# Antibody Fv variants against an archaeal cupin domain-containing protein

Target sequence: MITRAVDTKTVKVTNKITRRMVVCGQKCQIIEFVLEKGAVIPAHRHPHEQIGYVQKGKLKMLIDGQISILTQGDGYWIEPNVEHEVEVLEDSIAIDVFSPPREDFKT

Starting Fv, with VH and VL each numbered sequentially: VH: QVQLKQSGAELMKPGASVKISCKATGYNFKTHYMEWVKQRPGHGLEWIGEIFPLFGTANYNEKFKGKATLTADTSSNTAYMQLSSLTSEDSAVYYCARDMYNEEFPVSVHGMDFWGQGTSVTVSS VL: DIQLTQSPASLSASVGETVTITCRASGNIYNRLAWYQQKQGKSPQLLVYNANKLEDGVPSRFSGSGSGTQYSLKINSLQPEDFGNYYCQHGFRLPLTFGGGTKLELK

The predicted pose of the binder on its target:
Amino acid sequence: MITRAVDTKTVKVTNKITRRMVVCGQKCQIIEFVLEKGAVIPAHRHPHEQIGYVQKGKLKMLIDGQISILTQGDGYWIEPNVEHEVEVLEDSIAIDVFSPPREDFKT
Amino acid sequence: QVQLKQSGAELMKPGASVKISCKATGYNFKTHYMEWVKQRPGHGLEWIGEIFPLFGTANYNEKFKGKATLTADTSSNTAYMQLSSLTSEDSAVYYCARDMYNEEFPVSVHGMDFWGQGTSVTVSS
Amino acid sequence: DIQLTQSPASLSASVGETVTITCRASGNIYNRLAWYQQKQGKSPQLLVYNANKLEDGVPSRFSGSGSGTQYSLKINSLQPEDFGNYYCQHGFRLPLTFGGGTKLELK
């Protein structure tokens, strides 16, 4: 099954954060995040495993107490229930995969 | 009205197992962590572990691995904790508690906002 | 593991007084601190989450503050129903841990 970008819904989460569910399977879900400089995703944890990479921009990520600066092409792995936080240092695009799918991202 | 109702007090022999239930009403049981907490006089509060009922996945305090087993039944909205190989150190009041977490982005908050009434477990010497 | 050191262990005060209870974390918990009240023979009740957010239904005489590793719960103008035990708890990363508690008694 093919999902065309024009048929996907972009959701404005805050003034500086938008998300788009690119595709959702039974076990995996791809989300595009468009992140304006200065956006913060507060420290949190969730049961969903998350992997992703920075398609564009620069992120400061705190994962399990470790700070890393990520730029274009850099990837990250957030195991289930691992605390993480993101500060957006430059206008960025992140592509994230969640397994299992996030129910709150389906709408 | 969120409520967590736990099973009644248990008097147990050493070496036995006990299973404590926690029935949830008034919220979406599947999408909130359920926490389990032990309280003994003079020992304060100890976190045992948590379960995310939608996935049936649990996280344990290392101290309680092998002692406690957490499960959830989403058809009855009931969480369970089994304690095995009981000793006098397991005599305590055990609480279930809902975590505030739900699947809402970007704000994720944690804290045990609703507690069960507690289940007293007494292990005879 | 992050340990919480709560002080004082016990405190005597009169109705109408203002008291402060402190909680020190062994590492940064990024304001992921909760405060609970437990009255004799009852379950704990959430008072404050995220260091300074008051739970619905909790009187405004309760307030939380702090950041990093140092946090406080303040109770202005004590009422008879405020006597009991108080616990701090962090939710930053697993395992979750509680402070040792503070017993607040009527003088």

All structures and binding outcomes here are computed rather than measured.

## 1. VH F52Y, F105Y and V107L

The starting Fv is the first template. VH Phe52 rests on target Pro47, VH Phe105 meets hydrophobic target residues including Val13 and Ile41, and VH Val107 makes no stable contact. Tighter or looser binding after these changes?

Prediction: Looser. The mutant has no reliable pose. A hydroxyl at VH 105 may suit its nonpolar surroundings poorly, but no change is isolated.

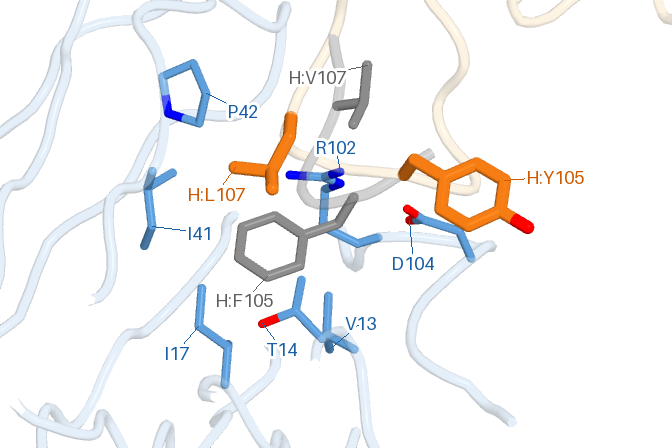
VH F105Y and V107L near target Val13, Ile41 and Asp104, with old side chains gray, new ones orange and target residues blue. Here and below, any dashes link polar atoms that lie close in one sampled model; the description keeps to bonds found in a majority of the models.

## 2. VH F105Y and V109M

Besides its hydrophobic packing, VH Phe105 hydrogen-bonds through its backbone to target Asp104. VH Val109 has no regular partner. Does this pair improve recognition of the target?

Prediction: No, recognition worsens greatly, and the binding mode is uncertain. Burying the tyrosine hydroxyl is again a plausible cost, though the longer methionine could also disturb CDR-H3.

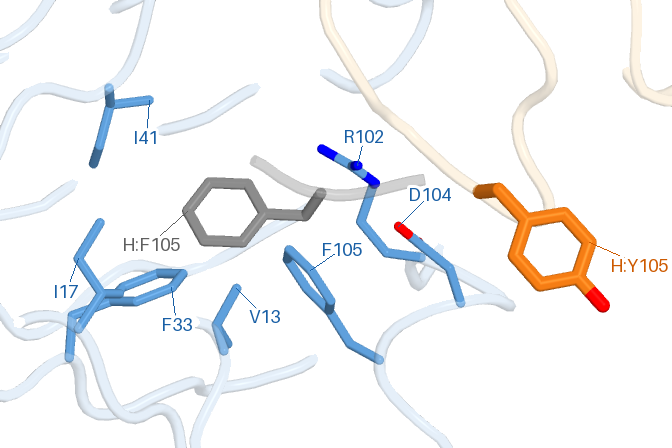
VH F105Y overlaid on the template's pose, near target Val13, Phe33 and Ile41.

## 3. VH F52Y and F55Y, VL Y30F

In CDR-H2, VH Phe52 and Phe55 share target Pro47, and the latter also reaches target His48 and Pro100. VL Tyr30 lies against target Leu62. How do these changes affect the thermodynamic favourability of binding?

Prediction: It goes down. Every ring survives, with two hydroxyls added and one removed, but without a dependable pose the cause is unclear.

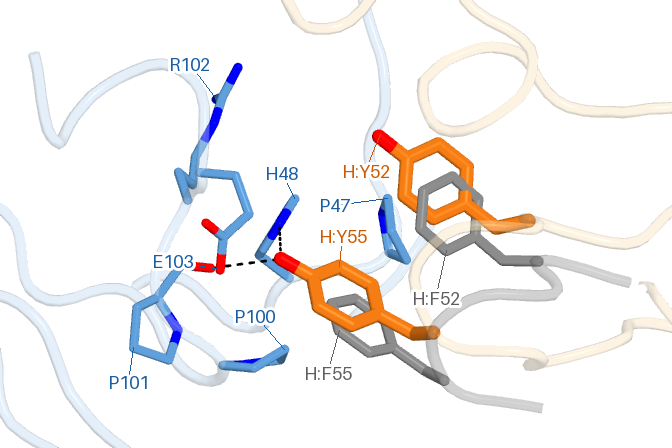
VH F55Y and F52Y beside target Pro47, His48 and Pro100.

## 4. VH E103N and VL R93Y

VH Glu103 hydrogen-bonds to target His48 and the backbone of target Glu103, but sits near the like-charged target Asp104. VL Arg93 forms a salt bridge with target Asp64. Is binding diminished in this mutant?

Prediction: Yes, greatly diminished, with no well-defined pose. Asparagine should ease the repulsion, but its shorter reach and tyrosine's inability to form the salt bridge may outweigh that.

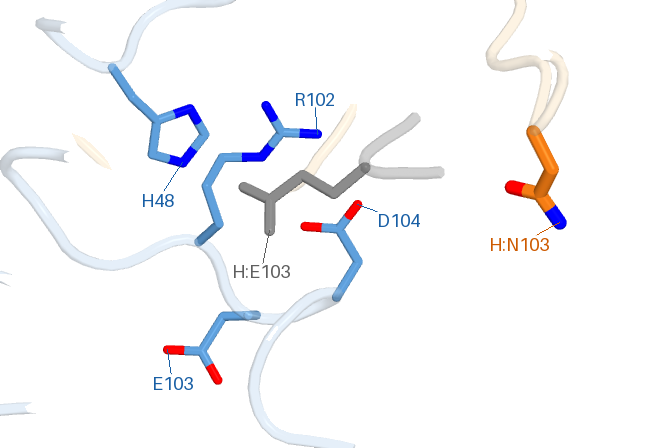
VH E103N overlaid on the template's pose, near target His48, Glu103 and Asp104.

## 5. VL R32S and L94M

VL Arg32, in CDR-L1, lies against target Ala43, while VL Leu94 only grazes target Arg45 and Asn81. Tighter or looser binding after these changes?

Prediction: Looser, and the mutant cannot be placed with confidence. Serine gives up both length and charge, a bigger chemical step than leucine to methionine, though either could contribute.

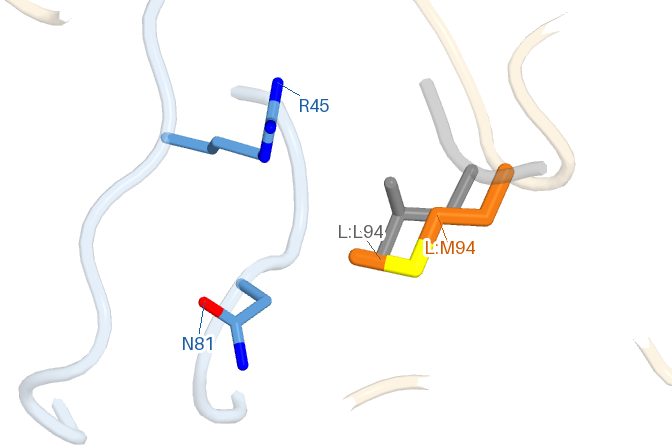
VL L94M overlaid on the template's pose, near target Arg45 and Asn81.

## 6. VH H110W, VL F92Y and L94N

VH His110 touches and hydrogen-bonds to target Arg45. In CDR-L3, VL Phe92 rests on target Glu83, and VL Leu94 brushes target Arg45 and Asn81. Do these changes improve recognition?

Prediction: No, recognition worsens. No trustworthy pose emerges. Bulky tryptophan might crowd target Arg45, but its effect cannot be separated from the VL changes.

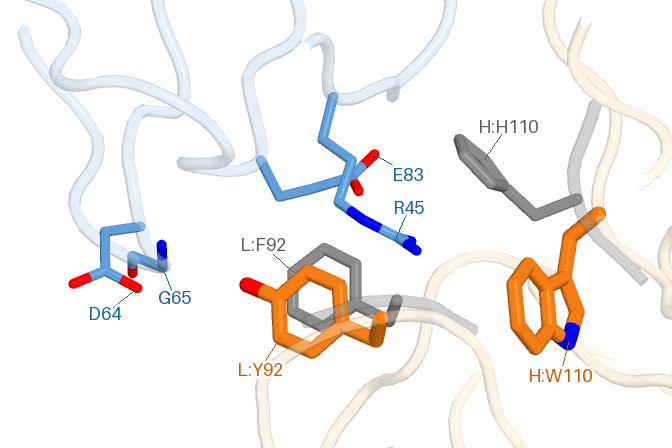
VL F92Y and VH H110W overlaid on the template's pose, near target Arg45, Asp64 and Glu83.

## 7. VL R32S

Here VL Arg32, the neighbour of target Ala43, changes alone. How is the favourability of binding affected?

Prediction: It goes down, and the pose is uncertain. This change could therefore account for mutant 5. Serine is probably too short to keep the packing, and offers no charge to the nearby target Glu83.

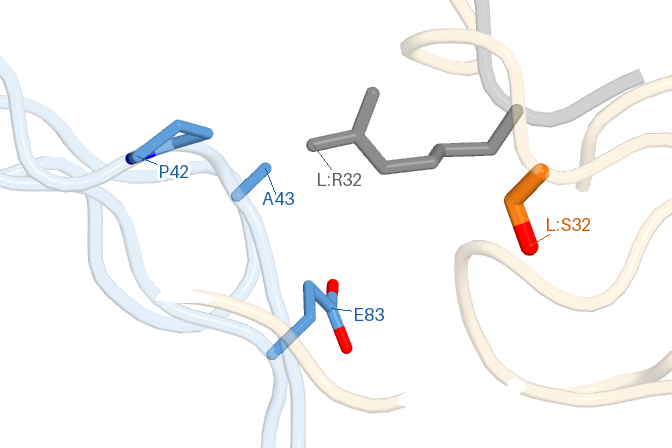
VL R32S near target Pro42, Ala43 and Glu83.

## 8. VH D99L

VH Asp99, at the base of CDR-H3, has no lasting contact with the target. Is binding diminished in the D99L mutant?

Prediction: No; it is greatly enhanced, and this mutant becomes the template. VH Leu99 merely skims target Arg45, but the pose shifts. VH Glu104 and Phe105 now reach target Thr14, and VH Leu54 meets target Glu103. VH Tyr101 leaves target His46, and VH Glu103 leaves target His48.

The leucine's own contact hardly explains the gain. Replacing a charge at the loop's base with a hydrophobic side chain may let CDR-H3 settle into a better shape.

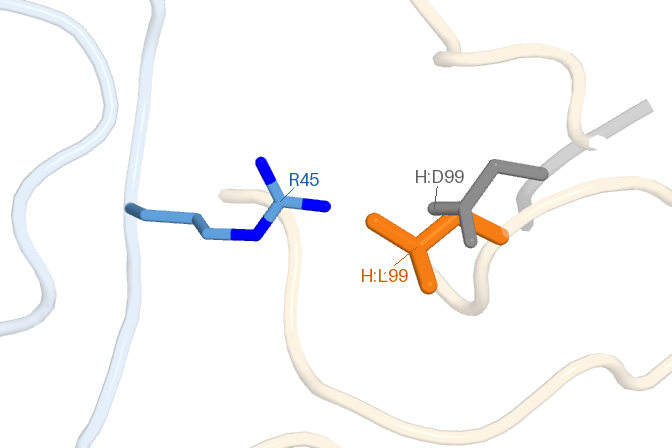
VH D99L beside target Arg45.

## 9. VH S108T and VL F92Y

In the new template, VH Ser108 makes a backbone-to-backbone hydrogen bond with target Arg45, and VL Phe92 covers target Gly65. Tighter or looser binding after these changes?

Prediction: Much looser, with no reliable pose. Branched threonine might strain the loop's backbone, or the tyrosine hydroxyl might fit poorly near acidic target Asp64 and Glu83.

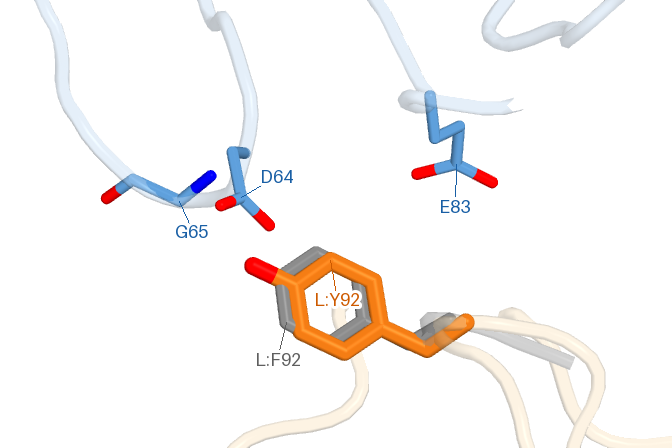
VL F92Y near target Asp64, Gly65 and Glu83.

## 10. VH V107L

VH Val107 now sits against target His44. Does V107L improve recognition?

Prediction: No, recognition worsens greatly. Leucine still touches target His44, but VH Leu54 loses target Glu103 and VH Glu104 loses target Thr14. Those remote losses suggest that the larger side chain nudges the Fv out of its fit.

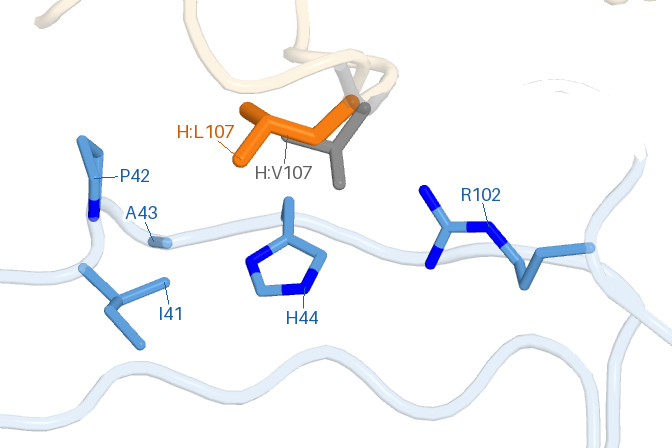
VH V107L near target Ile41, His44 and Arg102.

## 11. VH E104I, F105Y and V109E

VH Glu104 contacts target Thr14, and VH Phe105 nestles among target Val13, Thr14, Ile41 and Pro42. VH Val109 grazes target Ala43 and His44. How do these changes affect the favourability of binding?

Prediction: It goes down sharply. VH Ile104 touches target Val13 instead, and VH Glu109 only brushes target Pro42 and Ala43. VH Tyr105 keeps target Thr14 and Pro42 but loses Val13 and Ile41, consistent with a hydrophobic patch that disfavours a hydroxyl. The added charge at VH 109 may also cost.

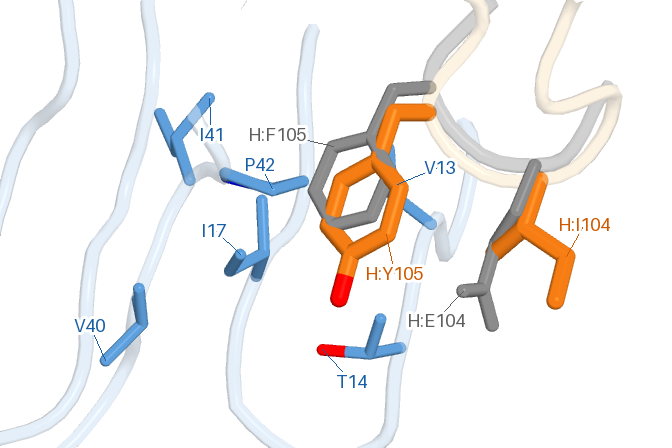
VH F105Y and E104I near target Val13, Thr14, Ile41 and Pro42.

## 12. VH F52Y and Y101H, VL R32N

VH Phe52 contacts target Pro47 and His48, and VH Tyr101 hydrogen-bonds to target Asp104. Since the pose shift, VL Arg32 forms salt bridges with target Glu83 and Glu85. Is binding diminished in this mutant?

Prediction: Yes, greatly diminished. VH Tyr52 keeps only target Pro47, VH His101 has no stable partner, and VL Asn32 offers just a hydrogen bond to target Glu83. VH Pro106 also loses its backbone bond to target Arg102. Neutralising the arginine that faces an acidic patch is a likely contributor.

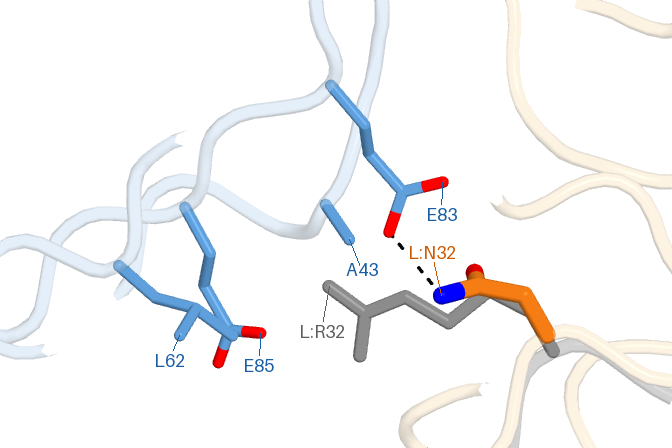
VL R32N near target Glu83 and Glu85.

## 13. VH Y33S, VL R32Y and L94M

VH Tyr33, in CDR-H1, lies on target His46 and Pro47 and hydrogen-bonds to target Asn81. VL Arg32 pairs with target Glu83 and Glu85, while VL Leu94 skims target Arg45. Tighter or looser binding after these changes?

Prediction: Much looser, with no dependable pose. Losing both an aromatic packing surface and a paired charge probably weakens the hold of both chains.

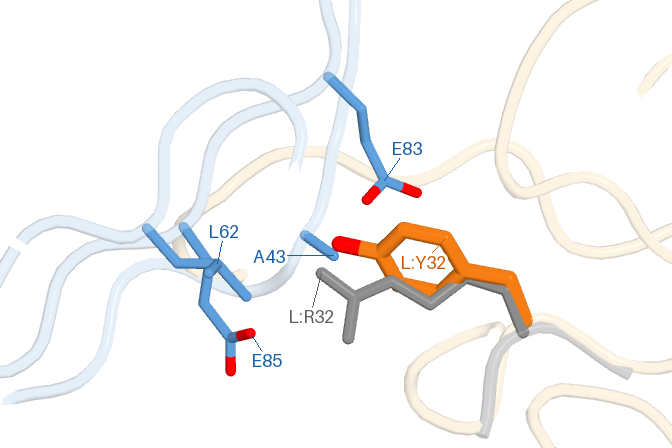
VL R32Y overlaid on the template's pose, near target Glu83 and Glu85.

## 14. VH S108Q

VH Ser108 binds the backbone of target Arg45 through its own backbone. Does S108Q improve recognition?

Prediction: No, recognition worsens greatly. The hydrogen bond survives, although VH Tyr33 loses target His46. That explains little of so large a drop; together with mutant 9, it suggests little room for anything bigger than serine.

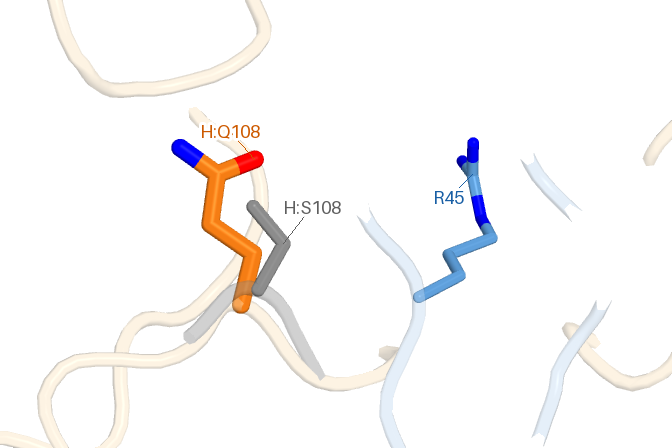
VH S108Q beside target Arg45.

## 15. VH F52Y and VL Y30L

VH Phe52 rests on target Pro47 and His48. VL Tyr30 touches target Leu62 and Gly65 and hydrogen-bonds to the latter's backbone. How does this pair affect the favourability of binding?

Prediction: It goes up, and both changes enter the template. VH Tyr52 keeps the same partners, while VL Leu30 retains only target Leu62. Leucine against leucine is a reasonable hydrophobic match, but the contacts do not explain the gain. Neither change is isolated, and F52Y also appears in the weaker mutants 1, 3 and 12.

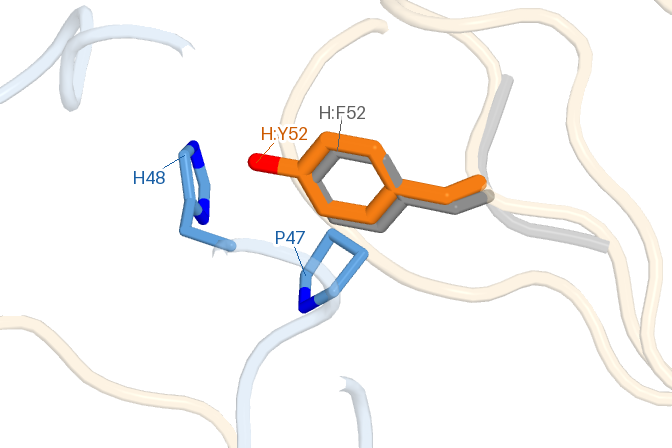
VH F52Y beside target Pro47 and His48.

## 16. VH F55Y, E104I and P106G

VH Phe55 covers target Pro47, His48 and Pro100, and VH Glu104 contacts target Thr14. VH Pro106 touches target Asp104 and Phe105, with a backbone hydrogen bond to target Arg102. Is binding diminished in this mutant?

Prediction: No; it is enhanced, and the template takes all three changes. VH Tyr55 keeps its packing and adds hydrogen bonds to target His48 and the backbone of target Pro101. VH Ile104 only grazes target Val13 and Thr14. VH Gly106 gives up proline's packing but keeps the bond to target Arg102, which the VH Phe105 backbone now also binds. Losses include the bond from VH Tyr101 to target Asp104.

A hydroxyl with polar partners and a more pliable loop could both help. Credit remains shared, especially as F55Y and E104I each appear in an earlier, weaker mutant.

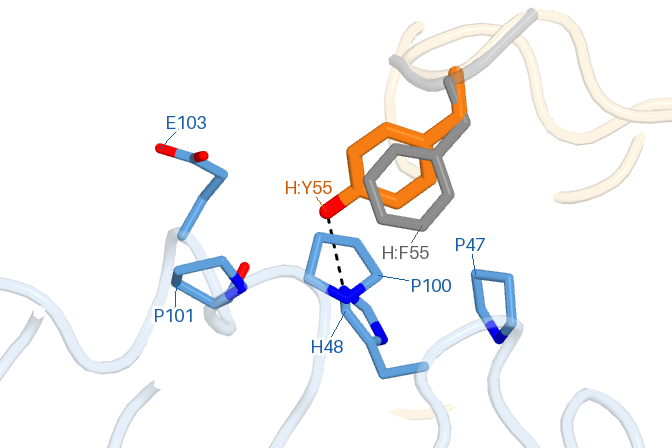
VH F55Y near target Pro47, His48, Pro100 and Pro101.

## 17. VH Y33E and N102D

VH Tyr33 now spans target Arg45, His46 and Pro47 and hydrogen-bonds to target Asn81. VH Asn102 brushes target Pro42. Tighter or looser binding after these changes?

Prediction: Much looser. VH Glu33 makes only glancing contacts, and VH Asp102 stays marginal. The VH Glu35 salt bridge to target Arg45 and the VH Asn59 bond to target Asn81 both disappear. The tyrosine ring probably supports this network in a way that another acid cannot.

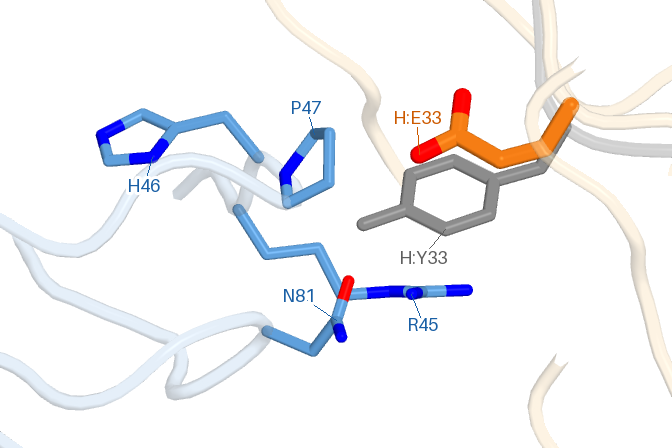
VH Y33E near target Arg45, His46, Pro47 and Asn81.

## 18. VH Y33L and Y55H

VH Tyr33 and Tyr55 both lie on target Pro47, the former hydrogen-bonding to target Asn81 and the latter to target His48 and Pro101. Does this pair improve recognition?

Prediction: No, recognition worsens. VH Leu33 only skims target Arg45 and Asn81. VH His55 touches target His48 and Pro100 and bonds to target Glu103, but both positions lose target Pro47. The VH Glu35 and Asn59 interactions vanish again, suggesting that hydrophobicity alone is insufficient at VH 33.

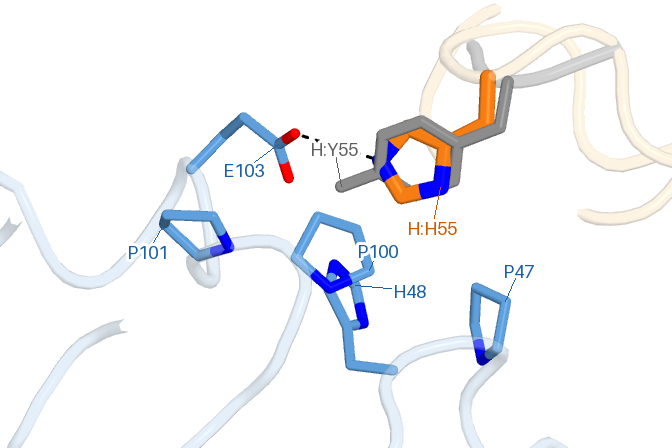
VH Y55H near target Pro47, His48, Pro100 and Glu103.

## What the predictions favour

The best design is mutant 16, carrying VH F52Y, F55Y, D99L, E104I and P106G with VL Y30L. It has a confidently modelled interface and is predicted to bind far better than the starting Fv.

Final sequence: VH: QVQLKQSGAELMKPGASVKISCKATGYNFKTHYMEWVKQRPGHGLEWIGEIYPLYGTANYNEKFKGKATLTADTSSNTAYMQLSSLTSEDSAVYYCARLMYNEIFGVSVHGMDFWGQGTSVTVSS VL: DIQLTQSPASLSASVGETVTITCRASGNILNRLAWYQQKQGKSPQLLVYNANKLEDGVPSRFSGSGSGTQYSLKINSLQPEDFGNYYCQHGFRLPLTFGGGTKLELK

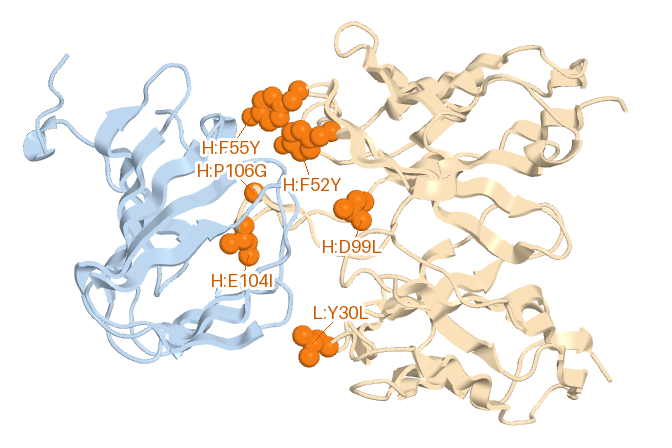
The final complex, with the target pale blue, the binder pale orange and side chains that differ from the start as orange spheres.

The predictions favour aromatic rings at VH 33, 52 and 55 around target Pro47, with tyrosines at VH 33 and 55 also supplying hydrogen bonds. Charges are complementary: VH Glu35 and Glu50 face target Arg45, VL Arg32 faces target Glu83 and Glu85, and VL Arg93 faces target Asp64. Nonpolar VH Phe105 suits the patch around target Val13 and Ile41, and VL Leu30 meets target Leu62.

In CDR-H3, the predictions favour leucine over aspartate at VH 99, the only gain traced to a single change, and compact VH Val107 and Ser108 against target His44 and Arg45. They argue against enlarging those two residues or shortening VL Arg32. On the weaker evidence of combined changes, they also disfavour removing the ring at VH 33 or adding a hydroxyl at VH 105 or VL 92.